# Substitutions in a minibinder against a bacterial polymer-forming cytoskeletal protein

The target is a polymer-forming cytoskeletal protein from bacteria.

Target sequence: MDEFTHIINGMDIEGVLNGGDLPVLVDGRFTGEIHAEKVTLGEHGMFVGKLFASSVEISGHFNGELVCDSLNVGSTGKIEGSVKADTLSIDLGAEVMGSIGRCS

Starting binder: DNEFYYELAQKLVKKVKKIKGVKILEAKFEEEEKEEDGKKDISFNLEVEIFNPKKKTSKKFRFSLKLSDKTDKELEEQFKSAYKIILRQAKNQ

This is the structural model for those sequences.
Amino acid sequence: MDEFTHIINGMDIEGVLNGGDLPVLVDGRFTGEIHAEKVTLGEHGMFVGKLFASSVEISGHFNGELVCDSLNVGSTGKIEGSVKADTLSIDLGAEVMGSIGRCS
Amino acid sequence: DNEFYYELAQKLVKKVKKIKGVKILEAKFEEEEKEEDGKKDISFNLEVEIFNPKKKTSKKFRFSLKLSDKTDKELEEQFKSAYKIILRQAKNQ
Repeated sequence: MDEFTHIINGMDIEGVLNGGDLPVLVDGRFTGEIHAEKVTLGEHGMFVGKLFASSVEISGHFNGELVCDSLNVGSTGKIEGSVKADTLSIDLGAEVMGSIGRCS
Repeated sequence: DNEFYYELAQKLVKKVKKIKGVKILEAKFEEEEKEEDGKKDISFNLEVEIFNPKKKTSKKFRFSLKLSDKTDKELEEQFKSAYKIILRQAKNQ
């Protein structure tokens, strides 16, 4: 059985979450900071704050600062704020508002 | 129905109290009527403080679990998830 940190739809969490090596799946609401290797924001997920990870997939609503190595924004994804990523893939239908740059 | 999530909340509180480095600051049910027509929003609010023994510091987490309009299975998943998150945050520090 695969281990995930799963913020389930109906949960609203505020804090500074350290996901470590476990994937973090956000299907609920999170406010604050997440630091992890891999983070997925599901279609119904809402994240406000700062996200630092190696790999990020966005299919829900993100507002804030996103810093990662690899970013994939799915067709339902919406990002507001700033994005810094080394590689970026944005599917048709995604919305990205604000600034996009490289981590370097 | 309402007895089930009360039982889940009591179990969560008991389990969280056993985690080293975790202190419960608040655990309560809140009821808020309006917003949704005719329905009451019921939530379980849990605030914890998680101590990092290496840095001699602590961090607070606030959880709000929506209980209204949930199946028993969804309630079980929410409370299990909250416990796992707290446990991992306590161990990852």

Every structure and binding effect described here is a computed prediction, and nothing has been measured.

## Strand 3 beside the target's M11 and D12

Round 1 tries L65V. This variant is predicted to bind far less strongly than the current lead, which for now is the starting design. On the binder's strand 3, L65 rests against target M11, whereas valine only grazes target G10. Valine is a carbon shorter and probably cannot reach the methionine. A new hydrogen bond from binder Q78 to the backbone of target N9 does not make up the loss, and L65 stays.

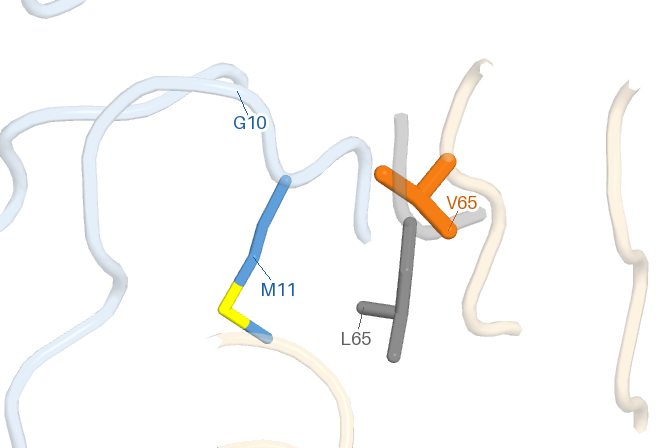
L65V beside target G10 and M11, with the old side chain in gray, the new one in orange and target residues in blue. Only one of the repeated predictions is pictured each time, with dashes for its possible hydrogen bonds; a bond that most other predictions lack is treated as absent in the text.

Round 2 is S64T, which is expected to make the binder neither tighter nor looser than the current lead. Both residues form a backbone-to-backbone hydrogen bond with target D12, and binder Q78 gains a bond to the backbone of target G10. Strand pairing uses the main chain, so another small, neutral hydroxyl side chain plausibly changes little. The substitution is not kept.

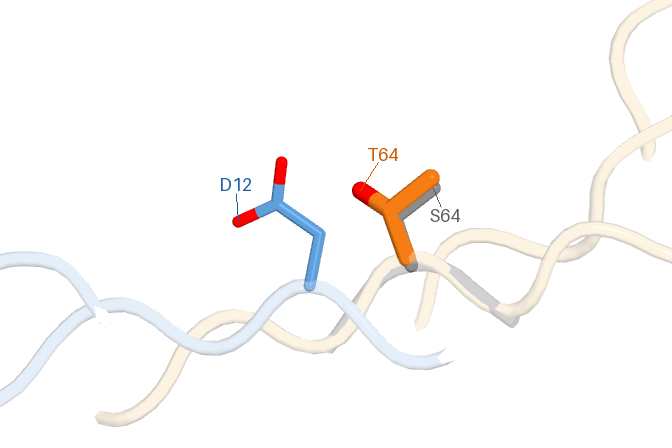
S64T next to target D12.

Round 3 tests S64E. With the current lead as the baseline, it sharply lowers predicted affinity. The backbone bond survives, but the new carboxylate sits close to that of target D12. Since neutral threonine is tolerated here, charge repulsion is the likely cause, and S64 stays.

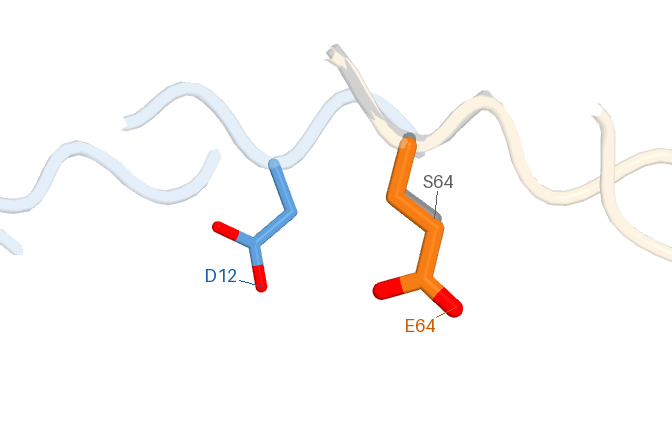
S64E next to target D12.

## Helix 2, strand 3 and positions outside the interface

Round 4 combines K59D+R88G, and the modelled affinity trails that of the current lead. On the binder's helix 2, R88 forms a salt bridge with target E3, hydrogen-bonds to the backbone of target F4 and lies against target L22. Glycine keeps none of this and also tends to destabilize helices. On strand 3, K59D loses a faint contact with target V16. Either change could be responsible, and both are dropped.

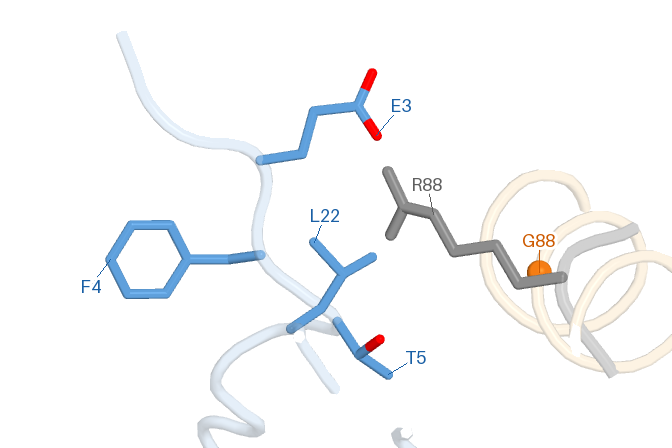
R88G with target E3, F4, T5 and L22.

Round 5 brings L65E, a variant predicted to bind much less tightly than the current lead. As with valine, packing against target M11 gives way to a glancing contact with target G10. Binder F61 also shifts from target G15, V16 and L17 to I13, while binder I85 picks up target I7 and M11. A charge in this hydrophobic spot seems to disturb the surrounding fit, so leucine remains.

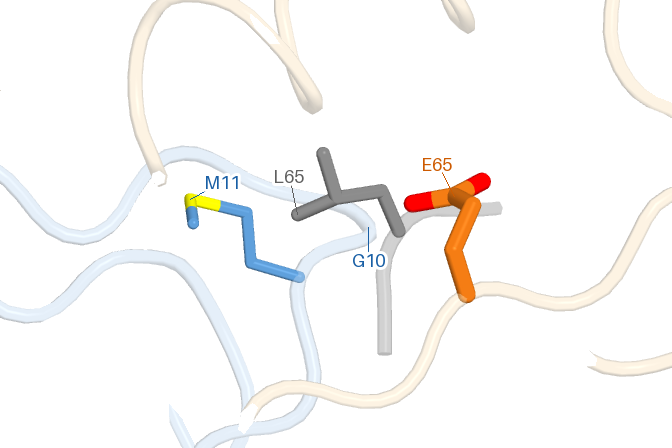
L65E beside target G10 and M11.

Round 6 pairs E36K+I50V, and the bottom line is poorer predicted binding than the current lead. Binder position 36 is in a loop and position 50 is on strand 2, and neither holds a contact with the target before or after. The contacts do not explain the loss, and the pair is discarded.

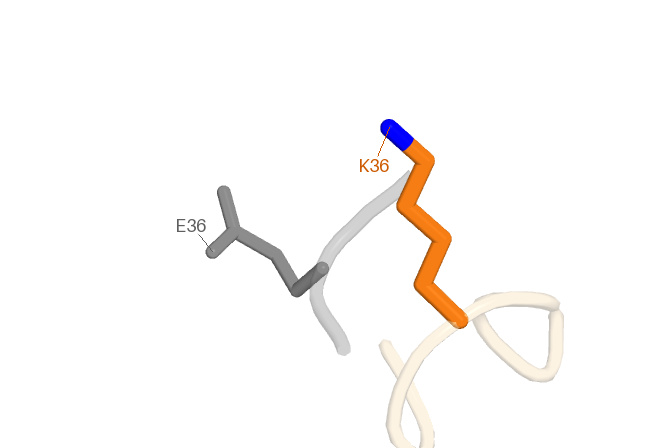
E36K, with the old binder laid onto the new pose and no target residue close enough to draw.

Round 7 tries Q89L on helix 2. From the prediction, it seems to bind far less strongly than the current lead. Q89 leans on target L17 and hydrogen-bonds to the backbone of target N18. The leucine variant cannot be placed reliably on the target, so its contacts are unknown. Leucine's side chain cannot form hydrogen bonds, which suggests that the glutamine amide is an important anchor. Q89 stays.

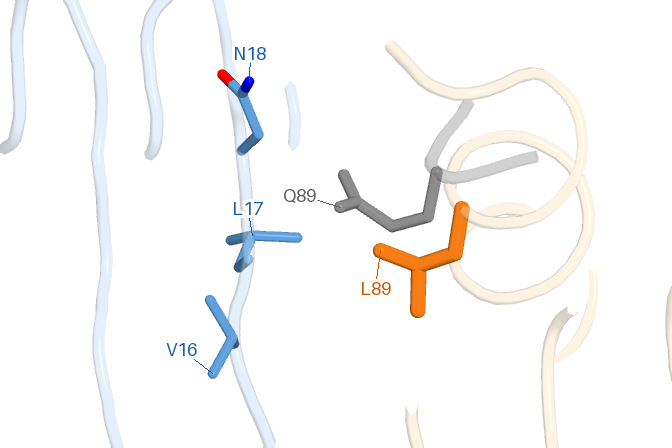
Q89L with target V16, L17 and N18.

Round 8 is K84L, which is expected to make the binder tighter than the current lead. Neither residue at this helix 2 position has a lasting contact with the target, so the contacts offer no explanation. Leucine might steady the helix or its packing within the binder, but that is a guess. The K84L design becomes the current lead.

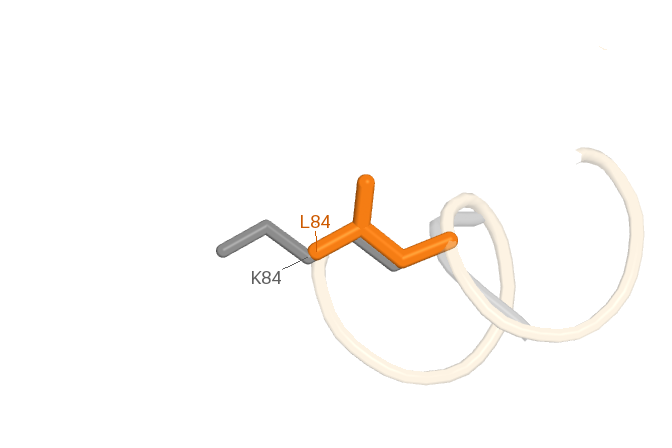
K84L, with no target residue close enough to draw.

## Along strand 3 and the end of helix 2

Round 9 tests R62K, which keeps predicted affinity at about the level of the current lead. The backbone bond to target E14 persists, while arginine's salt bridge to that residue becomes a packing contact with lysine. That particular salt bridge therefore looks dispensable, at least when a long, positive side chain remains. R62 is retained.

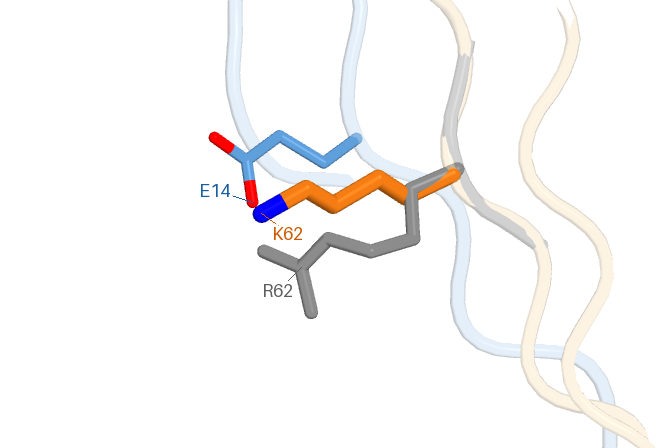
R62K next to target E14.

Round 10 combines F61R+R62V, and the computed affinity falls far behind that of the current lead. In the lead, F61 covers target G15, V16 and L17, and R62 pairs with target E14. The variant yields no trustworthy bound arrangement. Putting a charge on a nonpolar patch is a plausible cause, but R62V also removes a long, positive side chain, and the effects cannot be separated. Neither is kept.

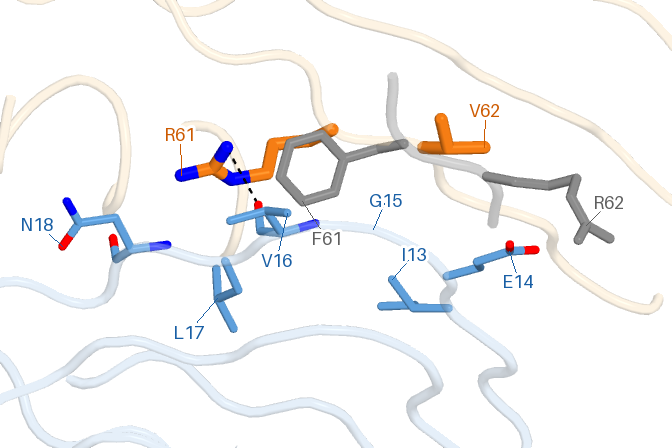
F61R+R62V with target I13, E14, G15, V16, L17 and N18.

Round 11 brings K66D+N92L, a variant predicted to bind about as tightly as the current lead. Despite the charge reversal, binder position 66 keeps its backbone bond and packing with target G10. At the end of helix 2, N92 only brushes target N18 and G20 in the lead, whereas leucine settles against N18.

Elsewhere, binder Q78 trades target M11 for I8 and a bond to the G10 backbone, and binder R88 moves its hydrogen bond from target F4 to G19. These changes may each be minor or may cancel out. The pair is not carried forward.

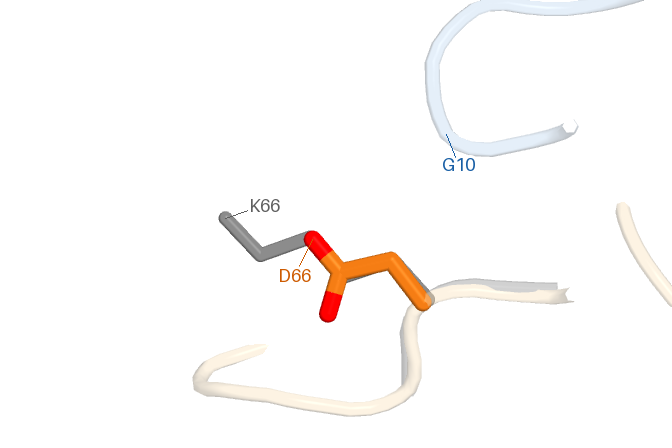
K66D next to target G10.

Round 12 tries K59I, and the result is poorer predicted binding than the current lead. Lysine and isoleucine both just skim target V16, so the contacts do not account for the drop. Lysine may offer longer-range attraction to this acidic target, or simply suit a site at the rim of the interface. K59 stays.

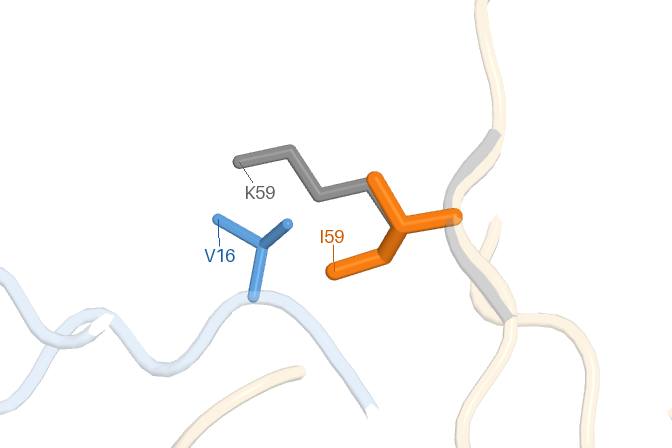
K59I next to target V16.

Round 13 pairs K59E+R88Q, and the variant is modelled to bind less strongly than the current lead. Binder position 88 gives up its bond to the backbone of target F4 and its contact with target L22 for a hydrogen bond to target T5. Binder Q78 also loses target M11, and binder I85 loses target T5. It is tempting to blame R88Q, but round 12 shows that replacing K59 can be costly on its own. Both substitutions are dropped.

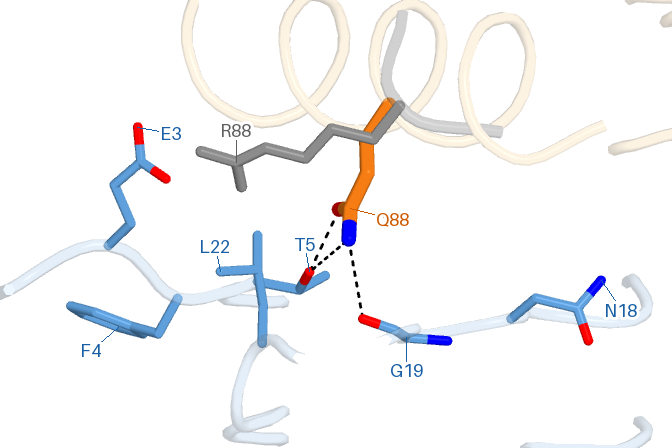
R88Q with target E3, F4, T5, N18, G19 and L22.

## Around the target's I8 to M11 segment

Round 14 is Q78N, which is expected to make the binder much looser than the current lead. On helix 2, Q78 lies against target M11, while the shorter asparagine meets target I8 instead. Binder S81 loses its own contact with target M11, and binder I85 moves from target T5 to M11. Because the amide group is unchanged, reach may be what matters, along with asparagine's poorer fit in helices. The lead is unchanged.

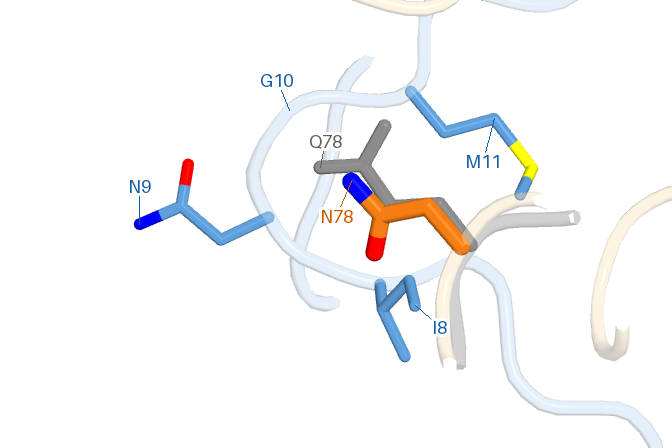
Q78N with target I8, N9, G10 and M11.

Round 15 tests L65M+A82D. Against the current lead, the pair greatly lowers predicted affinity. Beforehand, L65 presses on target M11 and A82, on helix 2, lightly touches it. Afterward the complex is too uncertain to read contacts from. Aspartate may put a charge beside the methionine, or position 65 may need leucine's shape, but this round cannot say which. Neither is kept.

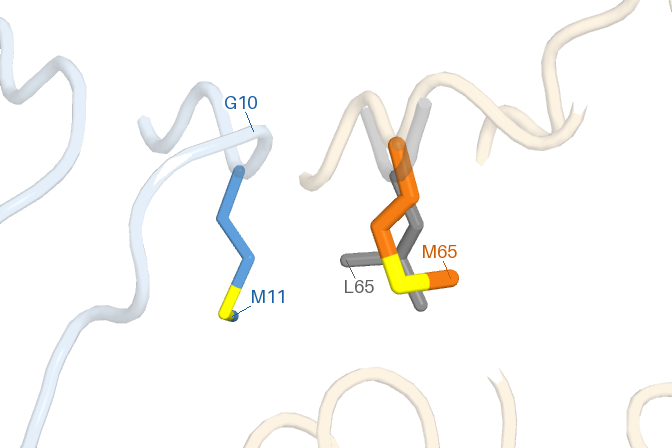
L65M beside target G10 and M11.

Round 16 combines Q78M+N92L, and the predicted affinity exceeds that of the current lead. Binder M78 keeps the contact with target M11 and adds target G10, while binder L92 again turns a faint contact with target N18 into packing. Methionine offers glutamine's reach without the polar amide, which should suit a hydrophobic neighbor. The neutral result in round 11 points toward Q78M, but K66D could have masked a benefit of N92L there, so the credit goes to the pair. Both join K84L in the current lead.

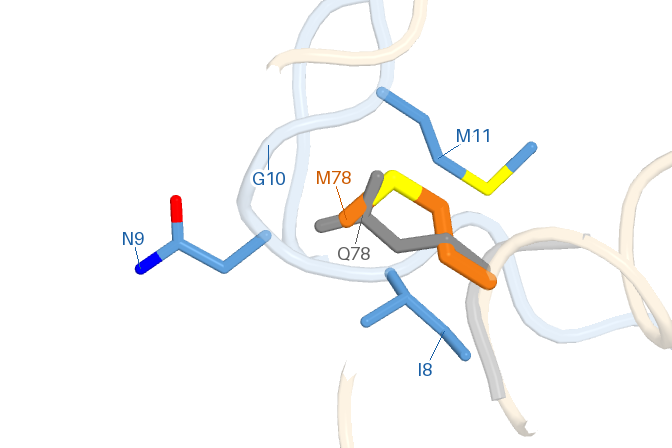
Q78M with target I8, N9, G10 and M11.

Round 17 brings K66S, predicted to bind about as tightly as the current lead. Serine preserves the backbone bond and packing with target G10, just as aspartate does in round 11. This strand 3 position appears to work mainly through its backbone. The lead keeps K66.

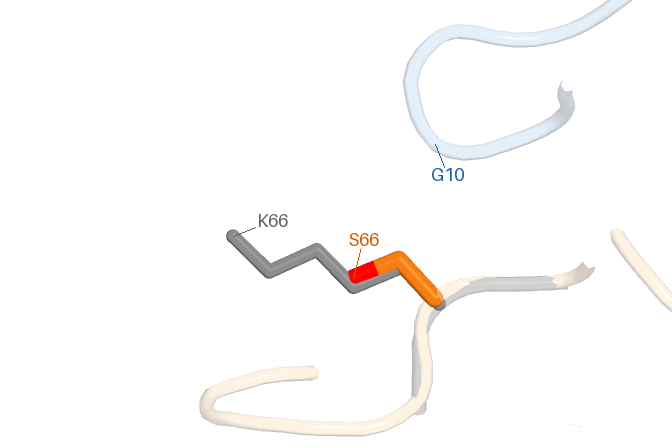
K66S next to target G10.

Round 18 tries K70R, and the bottom line is predicted binding essentially unchanged from the current lead. In this binder loop, lysine grazes target N9 and G10, while arginine hydrogen-bonds to the N9 backbone. A bond from a flexible loop may gain little over bonding to water, and the substitution is not kept.

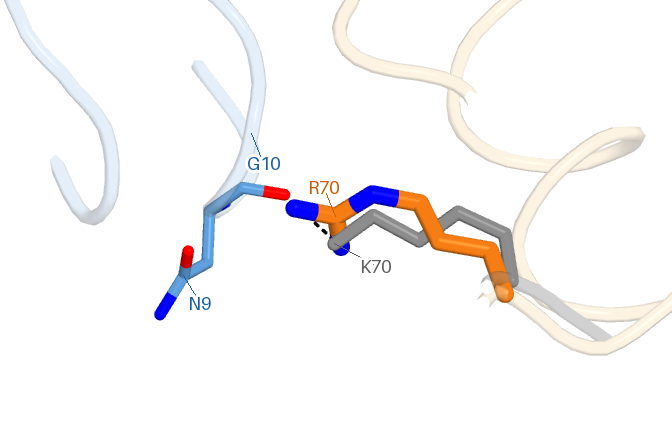
K70R with target N9 and G10.

## The whole interface

The best design overall carries Q78M+K84L+N92L. It is predicted to bind better than the starting design, and its interface is modelled with confidence.

Final binder: DNEFYYELAQKLVKKVKKIKGVKILEAKFEEEEKEEDGKKDISFNLEVEIFNPKKKTSKKFRFSLKLSDKTDKELEEMFKSAYLIILRQAKLQ

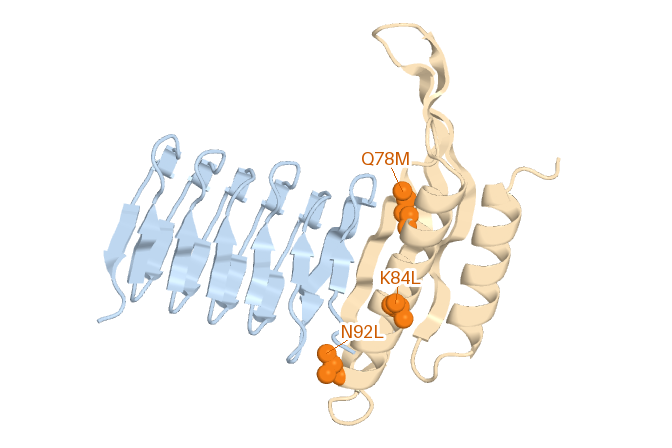
The final complex, with the target in pale blue, the binder in pale orange and the side chains that differ from the start as orange spheres.

The predictions favor a binder whose strand 3 pairs with the target's backbone, with binder positions 62, 64 and 66 bonding to target E14, D12 and G10. These side chains have some freedom: arginine or lysine at 62, serine or threonine at 64, and lysine or serine at 66. A negative charge at 64, beside target D12, is strongly disfavored.

The predictions are stricter around target M11, which binder F63, L65, M78 and S81 surround. They favor leucine at 65 and a long side chain at 78, with methionine in the best design. Avoid shortening either residue or adding acidic groups to this patch.

Around target L17 and N18, the favored arrangement has an aromatic ring at binder position 61 and a hydrogen-bonding glutamine at 89, where leucine fares very poorly. Leucine does fit at 92. Binder R88 is worth keeping against target F4 and L22, although it, like F61, is only ever replaced alongside another residue. Finally, the predictions favor lysine at binder position 59 and leucine at 84, even though these make little or no contact with the target.